The target is the bleomycin resistance protein from Pseudomonadota.

Target sequence: MSESIQFVAATPVLASLDIERSVNFFVSRLGFTKLYAAQGEYGIVSNGAVNIHFWACPDAGIPKATSCRVQVCGIEPLYRRCQTLGIVHPNAPLERKPWGNHEFGILDPDGNLVTFHECVDA

Starting nanobody, numbered sequentially along the chain: QLQLQESGPGLVKPSETLSLTCTVSGGLLLLPAVFDGWIRQPPGKGLEWIGHIRFLGFTKYNPSLENRVTISVDTSKNQFSLKLSSVTAADTAVYYCARKEIIDNGGIVEVKDYRGQGTLVTVSS

Predicted starting complex, target first:
């Protein structure tokens, strides 16, 4: 009897200088739901199949060196929202990359880069 | 199955350093959602949080003790340790190692607390 292996999802764990600020950024700016933020030590936000964790980090250099990529359906309306909010990374406007992905980037409050890329329809 | 076991001397002389070790079995140290640390209970009193160590070795200590406390990790032995310097009779207590773990089960968050059996440390000449 063979066993099957199915990779289902990945959950980024980002460094945060202020857990409540990081969680509130994703909730208010990007429409995520707060799942956890107690005592300012750890944070968890969720939107659909996407969960993001935050660990409380005292070193301001660490968030600036990390990033994650998030697949989204409806990248153009998301981009317009992020433009209106002024959070689009100046060097990562919405564009189609040579490898075919339509994507753009934002910085969270602590400097983590989050790159959104288009959901591919069948 | 996660287990925490304290070890160290039960008697410490005044002005010396109290040193305890917690051996962790069934789990890893220094993970982002894991906080390993120490609490104590002096005779006839409530529990007092001492401090914890977490991901990348960052520490946080009870402000009333922070001048005398060091918590450290030995990942090769899967252990974390407490050193409390310049002890007095007021430091006599049952010392417990403890873990707090935050678990995300597909959007359902659980907080689990683990504690060792405790070890009595007496400060006496």
């Amino acid at each position: 009897m063979s066993e099957s292996i199915q990779f289902v999802a990945a959950t980024p764990v980002l460094a945060s200088l202020d857990i409540e600020r990081s969680v509130n950024f994703f909730v208010s700016r990007l429409g995520f739901t707060k799942l956890y933020a107690a005592q300012g030590e750890y944070g968890i936000v969720s939107n659909g199949a996407v969960n993001i964790h935050f660990w409380a980090c005292p070193d301001a250099g660490i968030p600036k060196a990390t990033s994650c990529r998030v697949q989204v359906c409806g990248i153009e309306p998301l981009y317009r929202r992020c433009q209106t909010l002024g959070i689009v990374h100046p060097n990562a406007p919405l564009e189609r990359k040579p490898w075919g992905n339509h994507e753009f980037g934002i910085l969270d409050p602590d400097g983590n880069l989050v790159t959104f890329h288009e959901c591919v329809d069948a | 199955q996660l287990q925490l076991q304290e070890s160290g001397p039960g008697l410490v002389k005044p002005s010396e350093t109290l040193s305890l070790t917690c051996t962790v079995s069934g789990g890893l140290l220094l993970l982002p959602a894991v906080f390993d640390g120490w609490i104590r209970q002096p005779p006839g009193k409530g529990l007092e949080w001492i401090g914890h160590i977490r991901f990348l070795g960052f520490t946080k200590y009870n402000p009333s003790l922070e001048n005398r406390v060091t918590i450290s990790v030995d990942t090769s032995k899967n252990q974390f340790s407490l050193k409390l310097s310049s002890v007095t009779a007021a430091d006599t207590a049952v010392y417990y190692c403890a873990r707090k773990e935050i678990i995300d089960n597909g959007g359902i968050v659980e907080v689990k607390d683990y504690r060792g059996q405790g070890t009595l440390v007496t400060v006496s000449s």

All structures here are generated by a model, and all effects on binding are predicted from them rather than measured.

The first round combines R54P and L56V in the binder's CDR2. Arg54 forms a salt bridge with target Glu41 and hydrogen-bonds to its backbone, while Leu56 rests on target Trp55. The variant scores far below the starting design, which remains the incumbent. The model cannot place it reliably. Proline may distort the loop, but the two replacements cannot be judged separately.

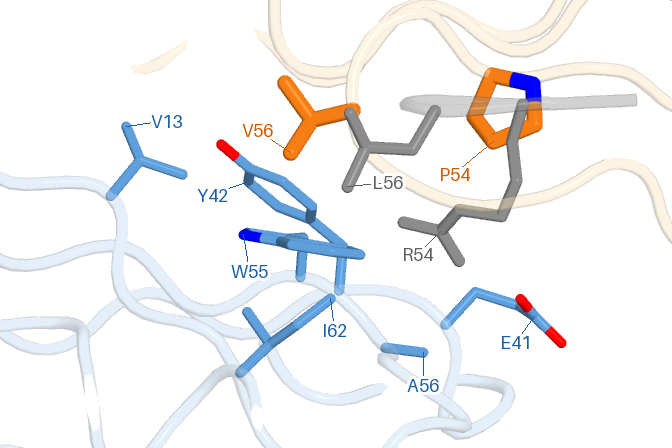
R54P and L56V near target Glu41 and Trp55, with old side chains gray, new ones orange and target residues blue. Throughout, dashed lines are the polar contacts of just the one model drawn; the text follows the consensus of the predictions, so the two can differ.

Next comes G107R in CDR3, where the glycine grazes target Leu35 and Asn51. The score is essentially unchanged, and the incumbent stays. Arg107 finds no lasting partner, so its charge apparently adds little.

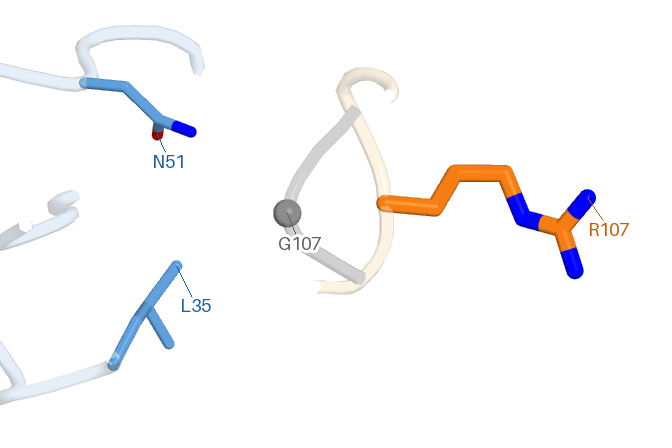
G107R beside target Leu35 and Asn51.

Round three pairs P32L in CDR1 with V109M in CDR3. Pro32 lies against target Val13, and Val109 against target Leu35, Tyr36 and Ile44. By the model, this design is far less likely to bind. No dependable complex emerges; either larger side chain might overfill a snug hydrophobic site.

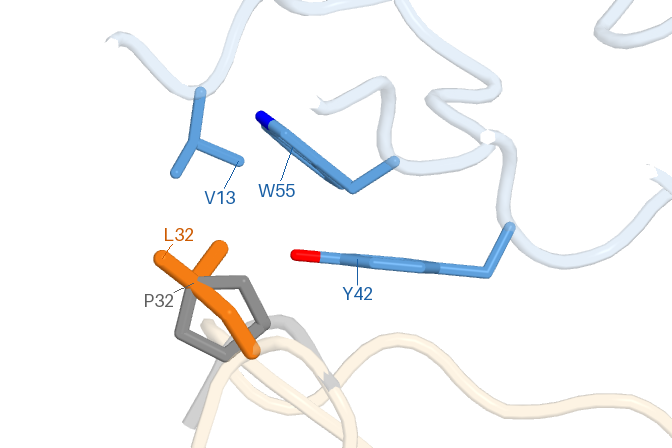
P32L among target Val13, Tyr42 and Trp55.

L28G, F55H and L56R follow. Leu28 in CDR1 has no stable contact with the target, whereas Phe55 and Leu56 in CDR2 both meet target Trp55. The result is inferior by the score. His55 and Arg56 still reach that tryptophan, but binder Pro32 leaves target Val13. A looser CDR1 or a charge at position 56 could be responsible.

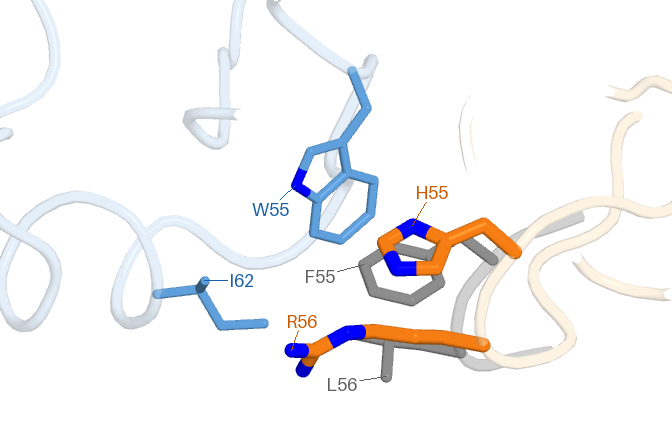
L56R and F55H with target Trp55 and Ile62.

Round five introduces A33G in CDR1 and K60R in CDR2. Ala33 sits against target Tyr42, and Lys60 forms a salt bridge with target Glu41. The pair scores above the incumbent and is carried forward. Arg60 keeps the bridge and also packs against the glutamate. Gly33 only brushes target Tyr42, which now meets binder Pro32 and Phe35, while binder Lys100 loses its hydrogen bond to target Gln39. Removing a methyl group may let CDR1 settle around the tyrosine, although the arginine could equally explain the gain.

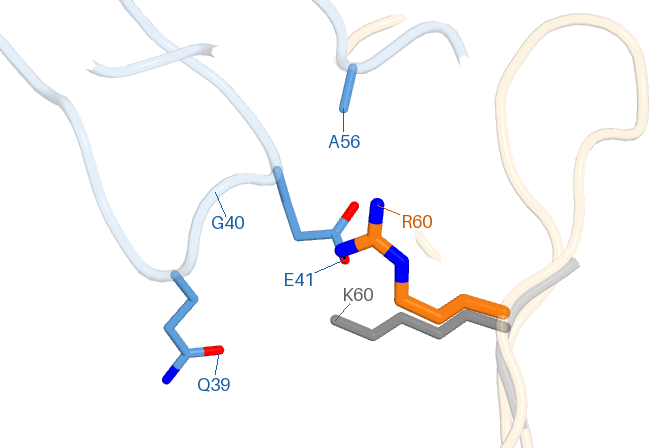
K60R near target Gln39, Gly40 and Glu41.

R54S and R60K then alter both binder arginines that pair with target Glu41; Arg54 by now also hydrogen-bonds to the backbone of target Ala56. The variant scores about level with the incumbent and is not kept. Ser54 makes no persistent contact and Lys60 scarcely reaches the glutamate, while binder Lys100 regains target Gln39. These salt bridges seem to contribute little, as is common for charges exposed to water.

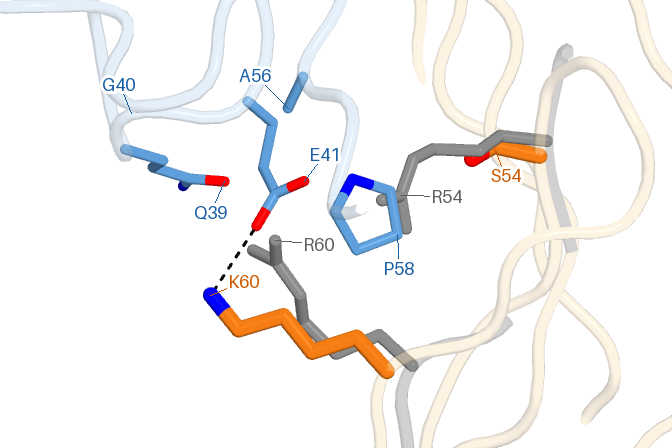
R60K and R54S around target Glu41 and Ala56.

Round seven makes the replacements G33V and D104S. Gly33 is just within reach of target Tyr42. Asp104, in CDR3, packs against target Ile44 and His53 and hydrogen-bonds to target Asn51 and His53. This design scores below the incumbent. Ser104 loses those bonds, and Val33 meets the tyrosine while binder Pro32 loses it. Serine is plausibly too short, though crowding in CDR1 may contribute.

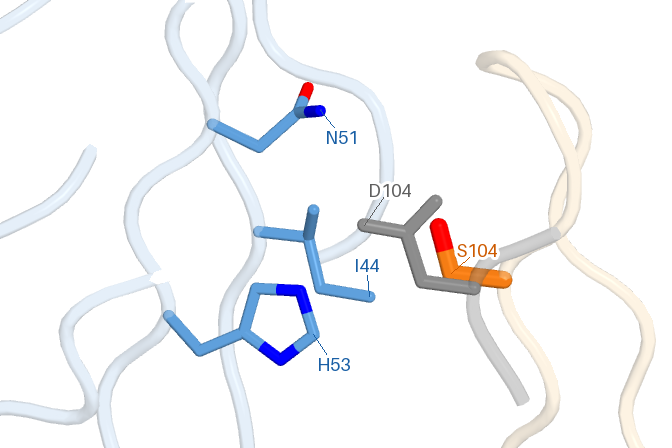
D104S facing target Ile44, Asn51 and His53.

P32R is next combined with I102L. Pro32 contacts target Val13 and Tyr42, and Ile102 in CDR3 lies against target Tyr36 and Tyr42. The combination is far inferior by the score and yields no trustworthy binding geometry. Both designs that replace Pro32 have fared this way, suggesting that its compact, rigid ring matters, although neither changes it alone.

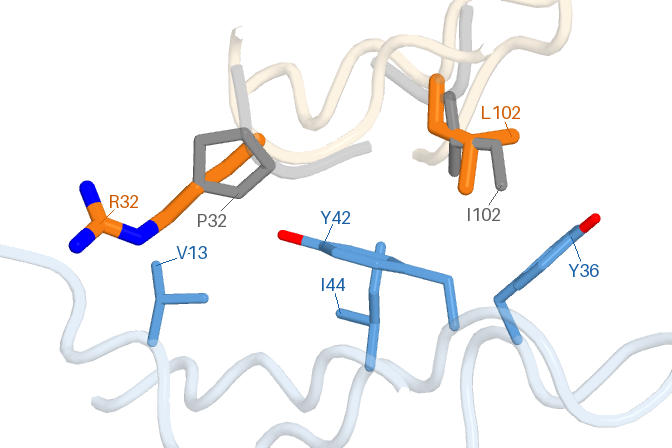
I102L and P32R with target Val13, Tyr36 and Tyr42.

Round nine tests R54F alone, removing the arginine that links to target Glu41 and the Ala56 backbone. Predicted binding hardly moves, and the incumbent stands. Phe54 lightly touches target Trp55 and Ala56. Binder Lys100 picks up target Gln39 and a salt bridge to target Glu41, which may compensate.

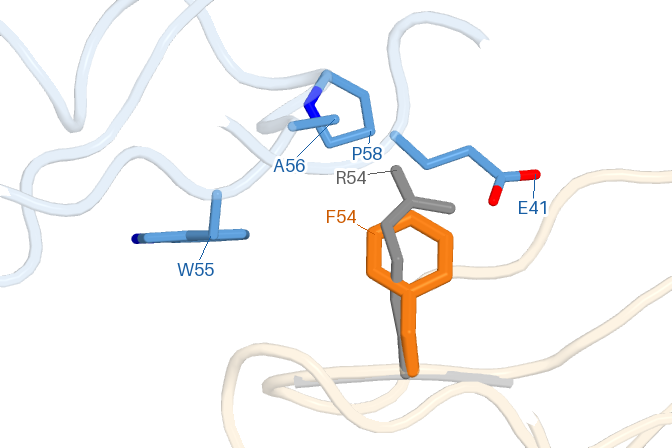
R54F near target Glu41, Trp55 and Ala56.

I102L now appears by itself, at the binder position that meets target Tyr36 and Tyr42. The model rates it less likely to bind. Leu102 touches the same tyrosines, so the contacts do not explain the drop. Branching at the beta carbon, which leucine lacks, may give a better fit or a steadier loop.

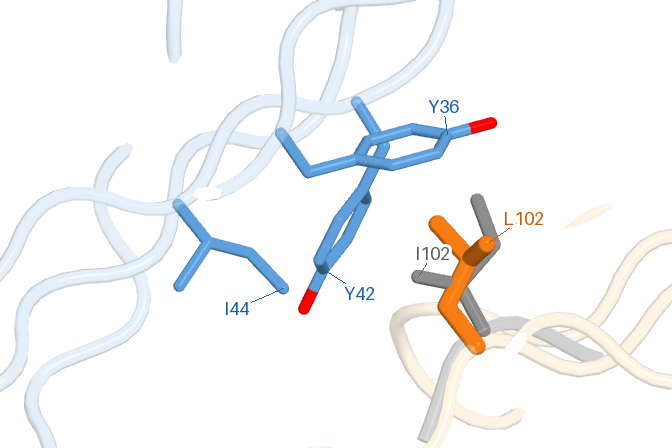
I102L against target Tyr36 and Tyr42.

In round eleven, D104E lengthens the binder acid that engages target Ile44, Asn51 and His53. It is superior by the score and becomes the incumbent. Glu104 retains the hydrogen bonds and adds packing against target Asn51, so the extra methylene probably seats the carboxylate more comfortably. The gain comes even though binder Arg54 loses its salt bridge to target Glu41 and binder Arg60 its packing there.

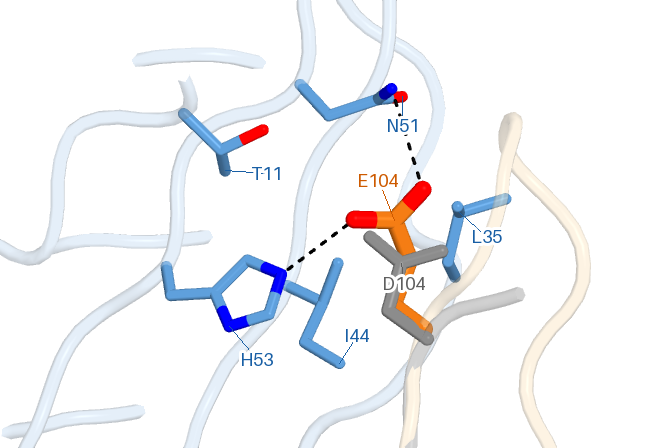
D104E with target Ile44, Asn51 and His53.

F55H then changes the binder ring lying on target Trp55. The score is about the same, and phenylalanine stays. His55 preserves the contact, suggesting that a smaller, more polar ring suffices and that round four's loss arose from its other replacements.

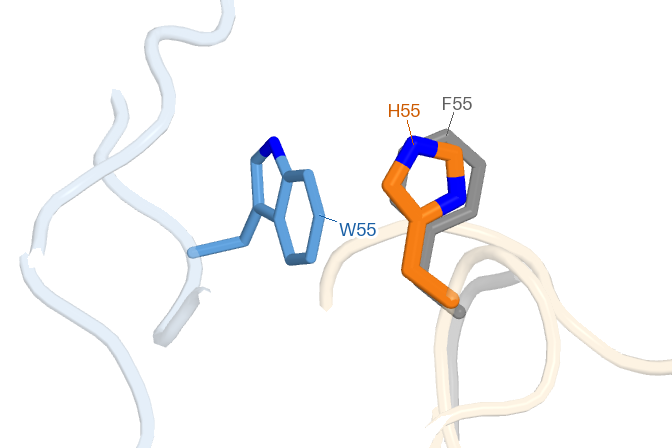
F55H beside target Trp55.

Round thirteen joins G33R with R60K. Gly33 skims target Tyr42, while Arg60 pairs with target Glu41 and hydrogen-bonds to the backbone of target Gly40. The variant scores below the incumbent. Lys60 keeps only the salt bridge, and Arg33 packs against the tyrosine as binder Phe35 loses it. As with valine, a side chain at position 33 may displace a neighbour, but the missing backbone bond is another candidate.

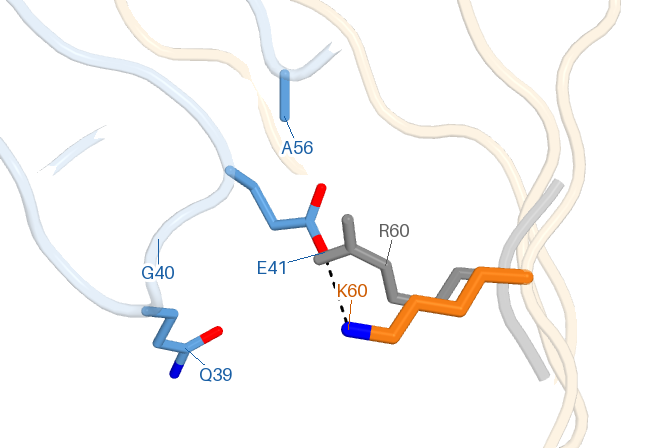
R60K next to target Gly40 and Glu41.

F55Y adds a hydroxyl to the binder ring that contacts target Trp55. By the model, binding is about as likely as before, and the replacement is not adopted. Tyr55 rests on the same tryptophan, and its hydroxyl apparently finds no use.

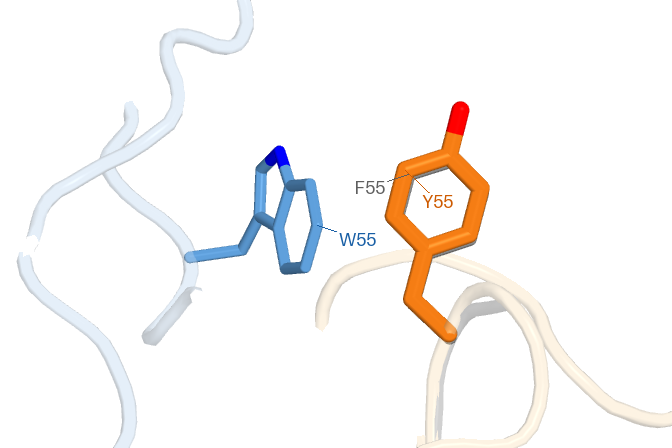
F55Y alongside target Trp55.

With I102V, round fifteen shortens the binder side chain facing target Tyr36 and Tyr42. It scores on a par with the incumbent, which is retained. Val102 holds both contacts, and binder Lys100 gains a hydrogen bond to target Tyr36. Valine shares isoleucine's beta branch, supporting the idea that shape matters here.

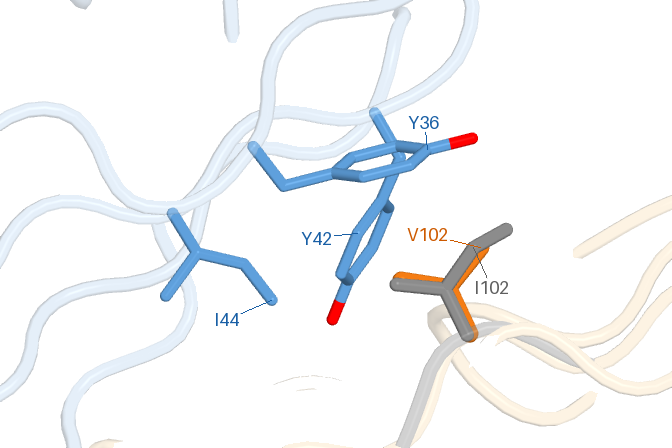
I102V near target Tyr36, Tyr42 and Ile44.

Round sixteen brings R54W, F55H and F58Y together in CDR2. Arg54 packs against target Ala56 and bonds to its backbone, Phe55 meets target Trp55, and Phe58 spans target Trp55 and Pro58. The design scores above the incumbent, and all three replacements are carried forward. The new residues keep their predecessors' contacts. Elsewhere, binder Pro32 gains target Trp55 and binder Lys100 forms a salt bridge with target Glu41, while some contacts lapse, including binder Phe35 with target Tyr42. The new rings may fit this surface better as a group, but none can be credited individually.

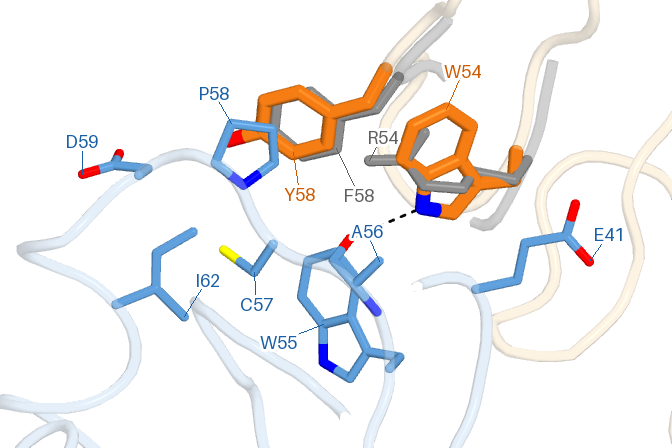
F58Y and R54W around target Trp55, Ala56 and Pro58.

I102L is then applied to this new incumbent, in which Ile102 still meets target Tyr36 and Tyr42. It proves inferior by the score. Leu102 keeps both partners and binder Arg60 recovers a salt bridge to target Glu41, so the contacts again offer no explanation. The repeated loss strengthens the inference about branching.

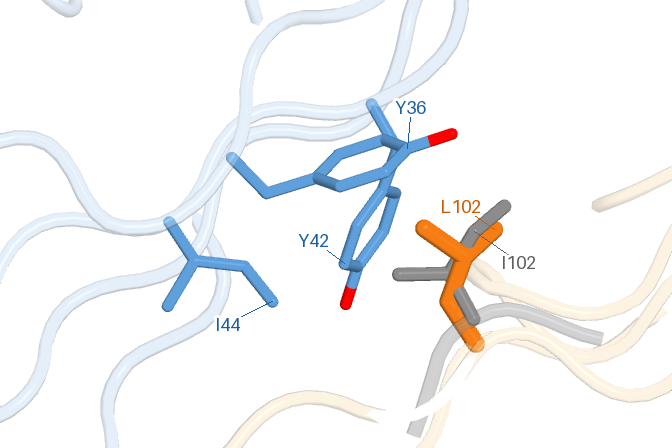
I102L with target Tyr36, Tyr42 and Ile44.

Round eighteen combines I102Y and E104I. Ile102 lies on the same target tyrosines, while Glu104 packs against target Ile44 and Asn51 and hydrogen-bonds to target Asn51 and His53. The model finds this variant far less likely to bind. Tyr102 adds a hydrogen bond to target Glu41 and binder Tyr58 one to target Asp59, but Ile104 offers only packing, against target Ile44 and His53. Losing the carboxylate's bonds is a plausible cause, as is excess bulk at position 102.

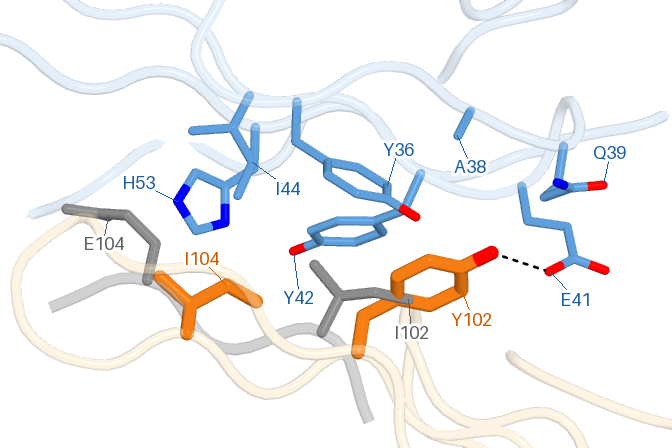
I102Y and E104I among target Tyr36, Glu41, Tyr42, Ile44 and His53.

The best design overall is that of round sixteen, carrying A33G, R54W, F55H, F58Y, K60R and D104E. It scores far above the starting nanobody, and its interface is predicted with moderate confidence.

Final sequence: QLQLQESGPGLVKPSETLSLTCTVSGGLLLLPGVFDGWIRQPPGKGLEWIGHIWHLGYTRYNPSLENRVTISVDTSKNQFSLKLSSVTAADTAVYYCARKEIIENGGIVEVKDYRGQGTLVTVSS

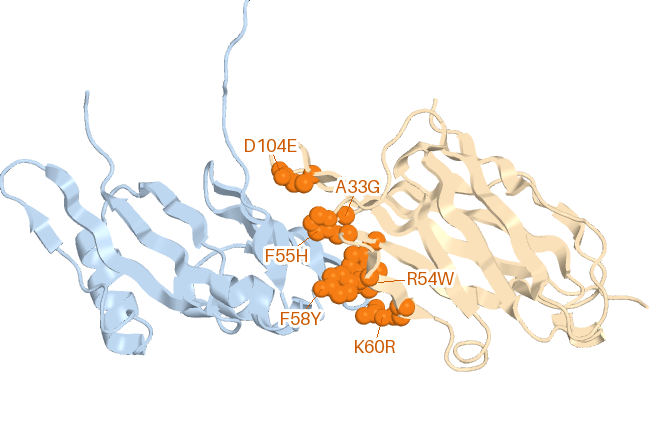
The whole final complex, with the target pale blue, the binder pale orange and side chains that differ from the start as orange spheres.

Against this target, the predictions favor a CDR3 that covers target Leu35, Tyr36, Tyr42 and Ile44 with compact hydrophobic residues, here Ile102, Val109 and Val111. Binder position 102 does best with isoleucine or valine, and position 104 with a carboxylate, preferably glutamate, that reaches target Asn51 and His53. In CDR1, the favored design has Pro32 against target Val13 and Trp55, followed by glycine. In CDR2, aromatic residues at 54, 55 and 58 join Leu56 over target Trp55, Ala56 and Pro58, with considerable freedom at 54 and a choice of rings at 55. Individual salt bridges to target Glu41 appear dispensable. The clearest thing to avoid is leucine at binder position 102. On the weaker evidence of combined replacements, the predictions also disfavor replacing the binder's Pro32 or Leu56, enlarging positions 33 or 109, putting proline at 54 or tyrosine at 102, and removing the acid at 104.